A nanobody against an ArsR-type helix-turn-helix protein

The starting design was a nanobody modelled with CDR2 and CDR3 lying along a helix near the C-terminus of its target, an HTH arsR-type domain-containing protein from the Parcubacteria group. No affinity was measured: every structure and binding outcome here is a computed prediction.

Target: MRFDSPEADLIFTALGNKTRRRILQRLSQKPARSISELARAFGISNTAASNQIKILEQAELVIRSQRGKYNHVILAPERTLEILLAIASQFS

Starting nanobody: QVQLVESGGGLVQAGGSLRLSCAASGRTDSILAIGWFRQAPGKEREIVGAIFWRSGRTYYADSVRGRVTISRDYAQNTVYLQMNSLKPEDTAVYYCAASTRPGLNIADFLEQFAYWGQGTQVTVSS

Predicted structure:
Amino acid sequence: MRFDSPEADLIFTALGNKTRRRILQRLSQKPARSISELARAFGISNTAASNQIKILEQAELVIRSQRGKYNHVILAPERTLEILLAIASQFS
Amino acid sequence: QVQLVESGGGLVQAGGSLRLSCAASGRTDSILAIGWFRQAPGKEREIVGAIFWRSGRTYYADSVRGRVTISRDYAQNTVYLQMNSLKPEDTAVYYCAASTRPGLNIADFLEQFAYWGQGTQVTVSS
Repeated sequence: MRFDSPEADLIFTALGNKTRRRILQRLSQKPARSISELARAFGISNTAASNQIKILEQAELVIRSQRGKYNHVILAPERTLEILLAIASQFS
Repeated sequence: QVQLVESGGGLVQAGGSLRLSCAASGRTDSILAIGWFRQAPGKEREIVGAIFWRSGRTYYADSVRGRVTISRDYAQNTVYLQMNSLKPEDTAVYYCAASTRPGLNIADFLEQFAYWGQGTQVTVSS
């Protein structure tokens, strides 16, 4: 990932919000079964949670994964690791 | 669980080349990334580069960019670190490590790699 790319702009925009960073930290522990689960966990409306997840999806930090009756919210498997290494190396 | 074994280390003269191998076994279907790390005496362990399992994308640290290449043999679950134009500063124990879970833990990114090989010594003489 180039530091001055449109991809980097989406990622840094997504990370520039406290609620979105806390959502990512929560998802690093385990998937959420639904957007509603995240809304309850953070004390925000379902609409607000959905908007935050959309921003995280646009940055490729989060994806949706249907498992049984739930459409889980999970960290993107490889993309989060790519971003982790790119950020860690530039701001060591 | 994932098991990793490095090989290919040794003594090489400055300007030379060396290829390290990292053979993965066990639950290799769970691997998301293989990273190469190194630790010189008295220094902290540092990332050299990584390969992302499904995409095949690679990452290289600035200190080695242009001098190393990471590749994968999909059939043998083996990752290679090709190092060229070696310098005495490249002398270190080299480790491969595997990450099996997504994450963004910048403060402790080494914790993101749960499985580690035993290490292989690379010594670059002047």

Numbering runs sequentially along each chain, rather than by an antibody scheme. In CDR2, residues 53 to 55 hydrogen-bonded to the target's E78, R57 formed a salt bridge with its E82, and F52 lay against its L81 and L85. In CDR3, L104 and F109 covered hydrophobic surface around the target's L84. All substitutions were in the nanobody, and since they came in groups, individual effects can only be inferred.

The first variant, R101N with G103V in CDR3, was predicted to bind about as well as the start, which remained the running best. Hydrogen bonds from R101 to the target's Q29 backbone and from the G103 backbone to its T80 disappeared. New packing by P102 and L104 may have compensated.

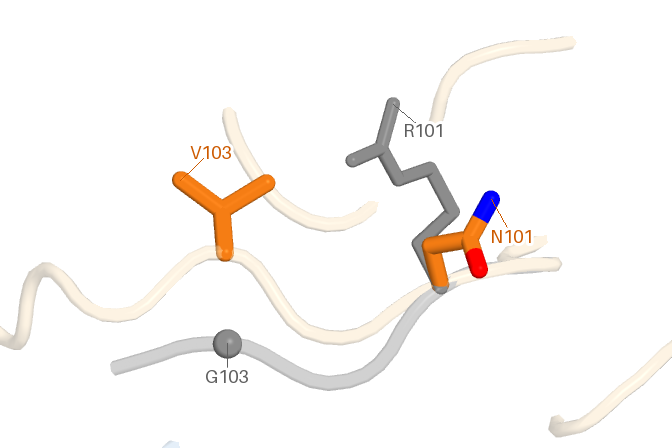
R101N and G103V, overlaid on the new pose, with old side chains gray and new ones orange; target residues, blue in these close-ups, are too distant to appear here. In every panel, a dashed line is a polar contact in that particular model; the text follows the consensus of the predictions, so the two can differ.

R54N, N105Y and F109L together gave a poorer predicted binder. N54 added a hydrogen bond to the target's E78, but Y105 found no stable partner. The smaller L109 no longer reached the target's A88, and L104 lost its I83 and L84, suggesting weakened hydrophobic coverage.

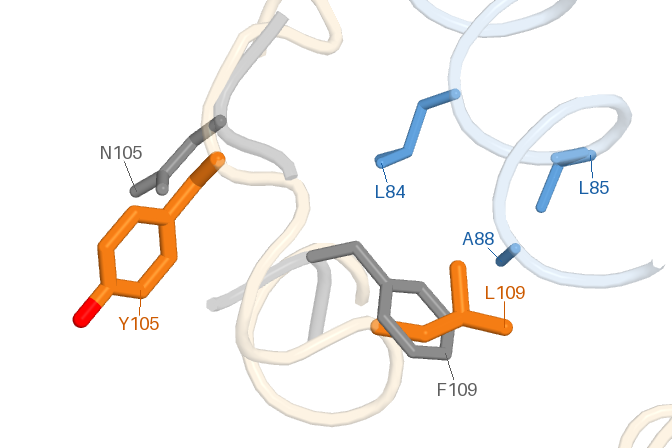
F109L and N105Y, with target L84, L85 and A88.

With L32G and G103H, the nanobody was predicted to bind far worse. No reliable pose emerged, leaving the cause uncertain. Glycine removed the CDR1 side chain that had rested on the target's P77 and L81, while histidine added bulk where the backbone had bonded to its T80.

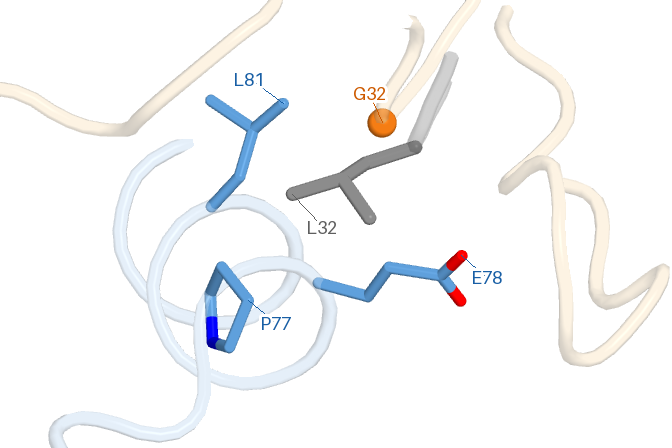
L32G, with target P77, E78 and L81.

L32Y with F52T was also a far poorer predicted binder, and could not be placed confidently. F52 had spanned the target's E78, L81, E82 and L85, a surface that a small, polar threonine would probably struggle to cover.

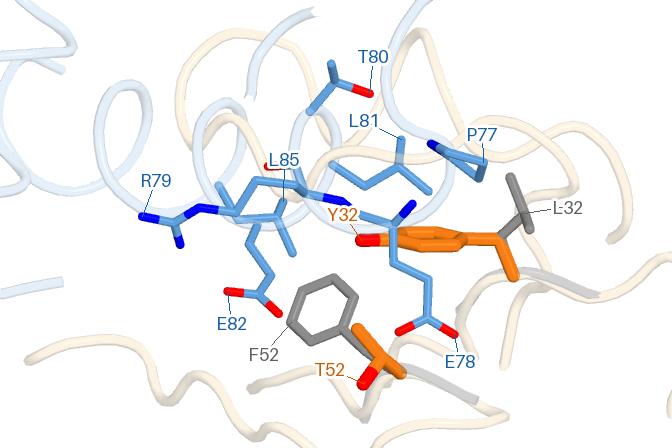
L32Y and F52T on the earlier pose, with target residues including P77, L81 and L85.

The pair A33Y and R57Q was predicted to bind much worse, again without a dependable pose. A33 in CDR1 had only grazed the target's L81 and may have lacked room for tyrosine. Neutral glutamine could not reproduce R57's salt bridge to the target's E82.

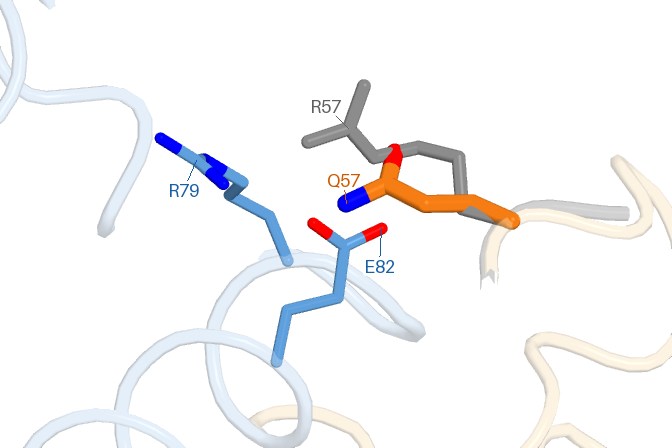
R57Q on the earlier pose, with target R79 and E82.

Combining G103W and I106F in CDR3 made a poorer predicted binder. The larger rings bought little: W103 only brushed the target's L84, and F106 met the same L84 and I87 as isoleucine had. Meanwhile, the bond from position 103 to the target's T80 vanished, and L32 and S99 lost its L81.

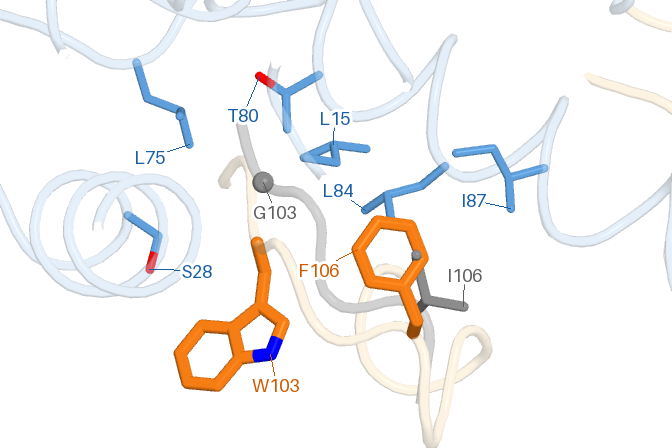
G103W and I106F, with target residues including T80, L84 and I87.

R57K with L104I was predicted to bind worse, despite conservative chemistry. Lysine kept the salt bridge to the target's E82 but not the packing. Isoleucine retained the target's L24 and T80 but lost L61, I83 and L84, perhaps because branching nearer the backbone fitted that patch less well.

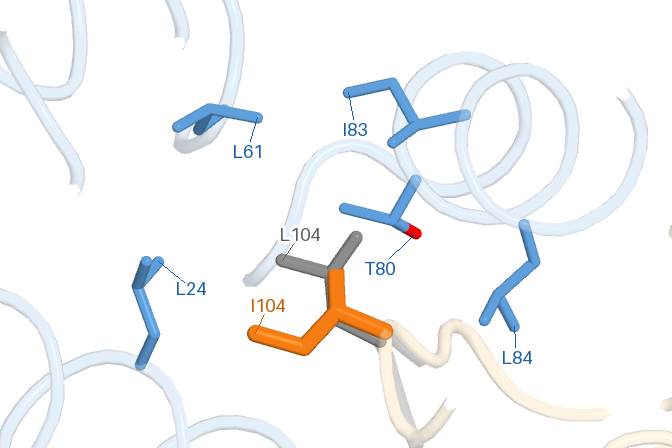
L104I, with target L24, L61, T80, I83 and L84.

R54N, P102V and G103D produced a better predicted binder and became the running best. N54 added a hydrogen bond to the target's E78, as it had in an earlier, poorer variant. V102 gave up the target's L75 for T80 and L81, while D103 had no lasting contact. Nearby, L104 and N105 engaged the target's Q25 and F109 reached its L81, so the gain may have reflected a resettling of CDR3.

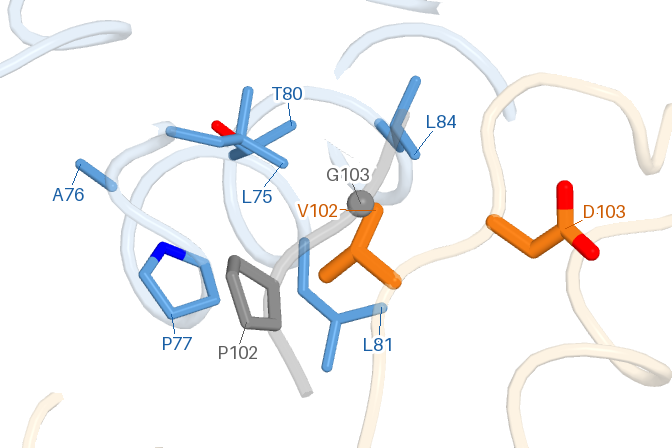
P102V and G103D, with target residues including L75, P77, T80 and L81.

On this new background, L32K with Q112V was predicted to bind worse. Lysine kept the target's P77 but lost E78, despite its complementary charge. V112 in CDR3 still met the target's L81, but L104, N105 and F109 lost contacts with its L84, Q25 and L81, respectively, suggesting an indirect cost.

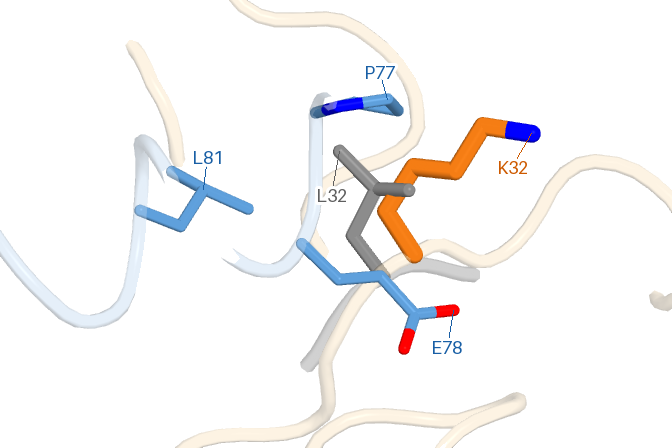
L32K, with target P77, E78 and L81.

The variant carrying R57Y, R101N and L104K was a far poorer predicted binder. Tyrosine lay against the target's E82 but could not form a salt bridge. K104 kept only the target's Q25, leaving L24, S28 and L84, as might be expected of a charge at a largely hydrophobic site. Position 101 had little contact to lose.

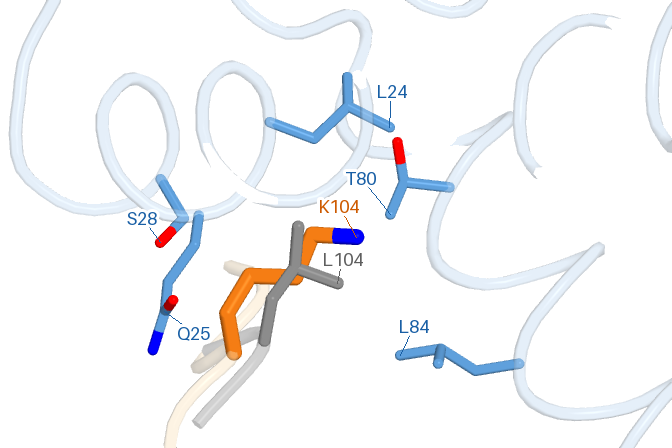
L104K, with target L24, Q25, S28, T80 and L84.

L32F, S55G and S99V were together predicted to bind far worse, with no trustworthy pose. Glycine removed the hydroxyl available to bond with the target's E78, while the other substitutions added bulk near its P77 and L81. Either effect could have contributed.

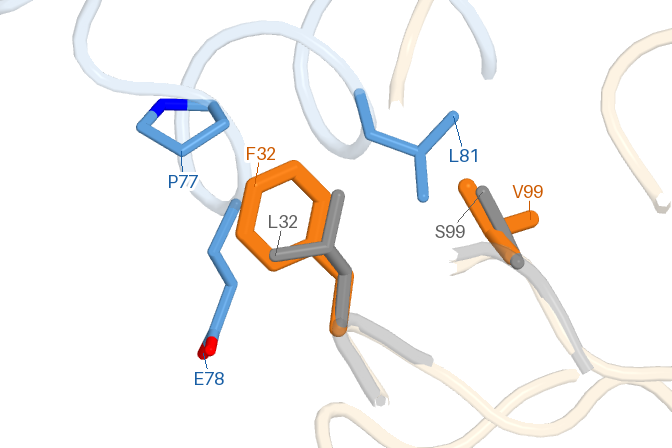
L32F and S99V on the earlier pose, with target P77, E78 and L81.

A poorer predicted binder came from L32M, S55H and L104K. Methionine added contact with the target's L81, but H55 lost serine's hydrogen bonds to its E78. K104 made a backbone hydrogen bond to the target's Q25 without leucine's packing. Losses in both loops apparently outweighed the gains.

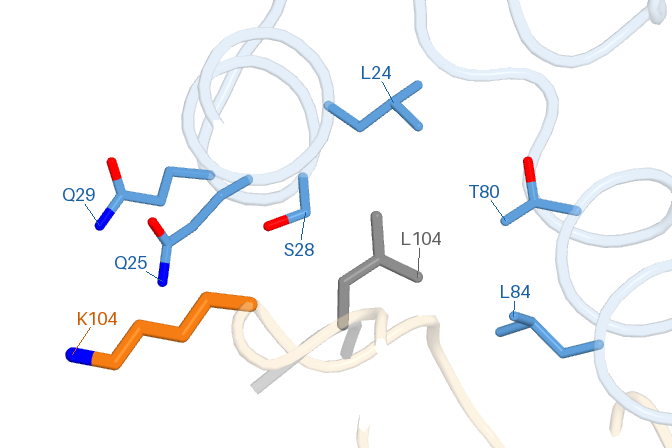
L104K, with target residues including L24, Q25, S28 and L84.

W53Y with S99L was predicted to bind far worse. Locally both looked useful: Y53 bonded to the target's E78 through its backbone, and L99 pressed against its L81. However, F52 lost the target's L85 and F109 its L84. Leucine may have crowded the interface, though the contacts do not readily explain so large a drop.

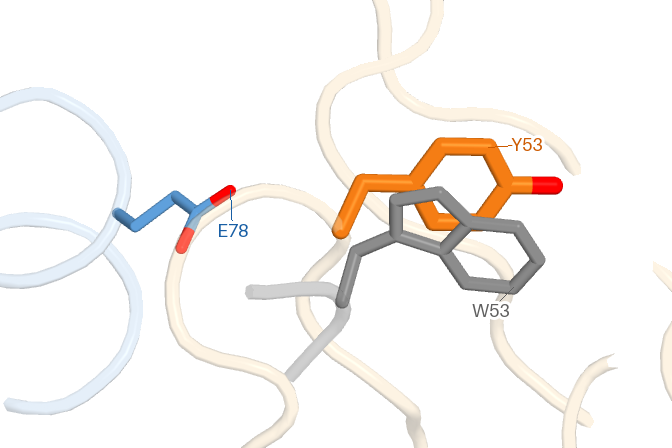
W53Y, with target E78.

With W53H and N105Y, the design was predicted to bind better, and this became the running best. H53, like tryptophan, scarcely met the target's E78. Y105 traded a hydrogen bond to the target's Q25 for packing along Q25 and Q29, while D103 bonded to that Q29 and the L104 backbone to Q25. Tyrosine had found no partner here earlier, so its usefulness may have depended on the remodelled loop.

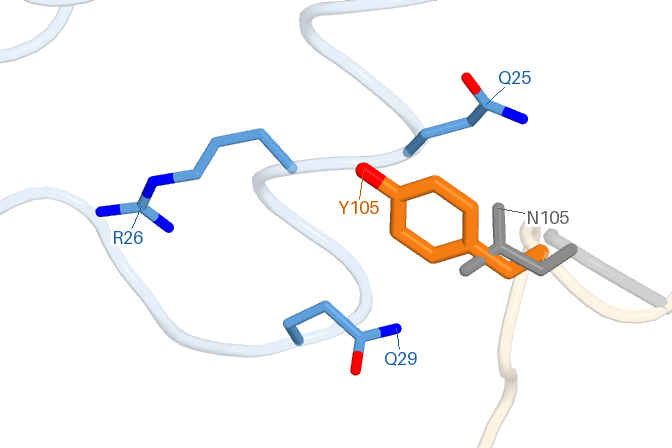
N105Y, with target Q25, R26 and Q29.

A33L with R101S was a poorer predicted binder than that design. Both new side chains only skimmed the target's L81, and position 101 left its S28 and Q29. The likelier costs were indirect: S55 lost a hydrogen bond to the target's E78, D103 lost its bond to Q29, and framework residue I47 lost the target's L85.

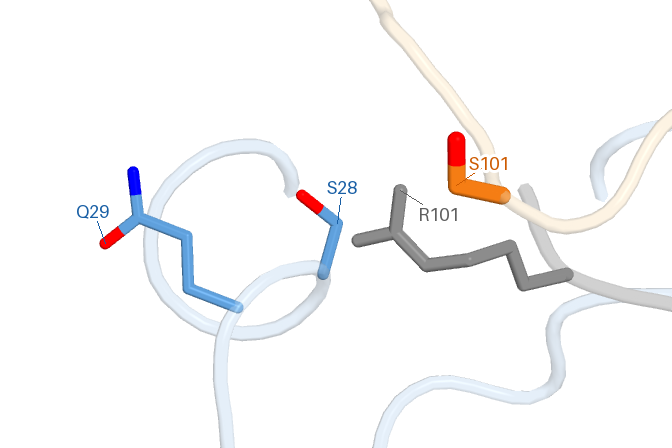
R101S, with target S28 and Q29.

N54F, R101K and L104F gave a design predicted to bind much worse. F54 could not supply asparagine's side-chain hydrogen bond to the target's E78, and K101 held no contact. F104 reached the target's L75 but lost L84 and a backbone bond to S28. D103 and Y105 both left the target's Q29, suggesting that the ring displaced the loop.

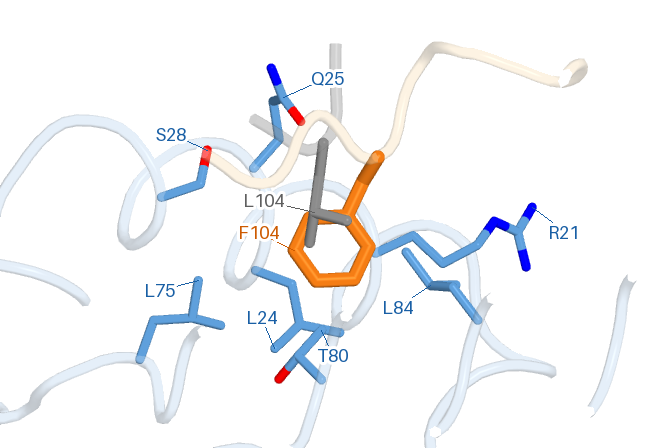
L104F, with target residues including L24, Q25, S28, L75 and L84.

L32Q, F52V and Y59L made a far poorer predicted binder, and the pose shifted. Q32 kept only the target's P77, and V52 only its E78. L59 in CDR2 took over the L81, E82 and L85 surface that F52 had covered on the target, but N54 lost E78 entirely. The aromatic ring may have helped hold CDR2 in register.

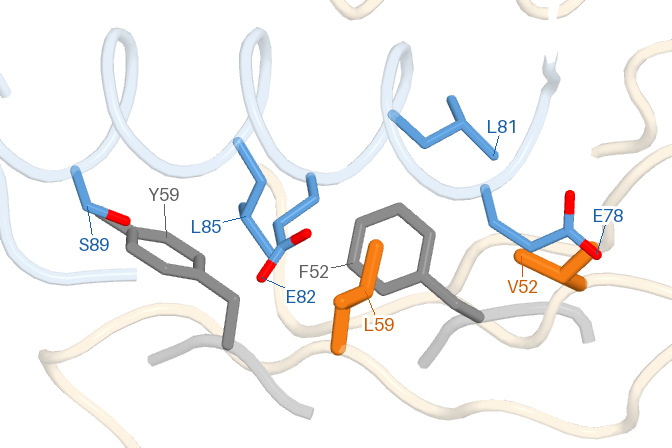
F52V and Y59L, with target E78, L81, E82, L85 and S89.

The best design overall carried W53H, R54N, P102V, G103D and N105Y. It was predicted to bind far better than the start, with a confidently modelled interface.

Final nanobody: QVQLVESGGGLVQAGGSLRLSCAASGRTDSILAIGWFRQAPGKEREIVGAIFHNSGRTYYADSVRGRVTISRDYAQNTVYLQMNSLKPEDTAVYYCAASTRVDLYIADFLEQFAYWGQGTQVTVSS

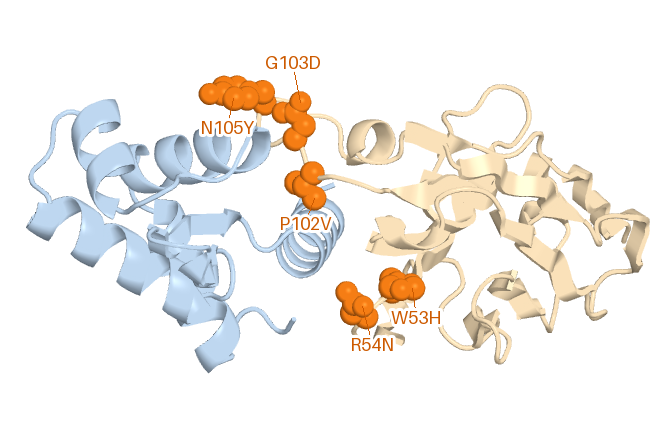
The final complex, with the target pale blue, the nanobody pale orange and the substituted side chains as orange spheres.

The predictions favored hydrophobic coverage of the target's L81, L84 and L85, carried by the nanobody's aromatic F52 and F109 with help from Y59 and V102. They favored leucine at 104, between the target's L24 and L84, and at 32, beside its P77. Every variant replacing either leucine fared worse, though always with other substitutions present.

Around that core, the predictions favored small hydrogen-bonding side chains, N54 and S55, at the target's E78, and R57 opposite its E82. With CDR3 remodelled, D103 and Y105 suited the target's glutamine-bearing face at Q25 and Q29. The changes to avoid, on this computed evidence, were shrinking F52, removing the charge at 57, putting lysine or a ring at 104, and enlarging A33 or S99.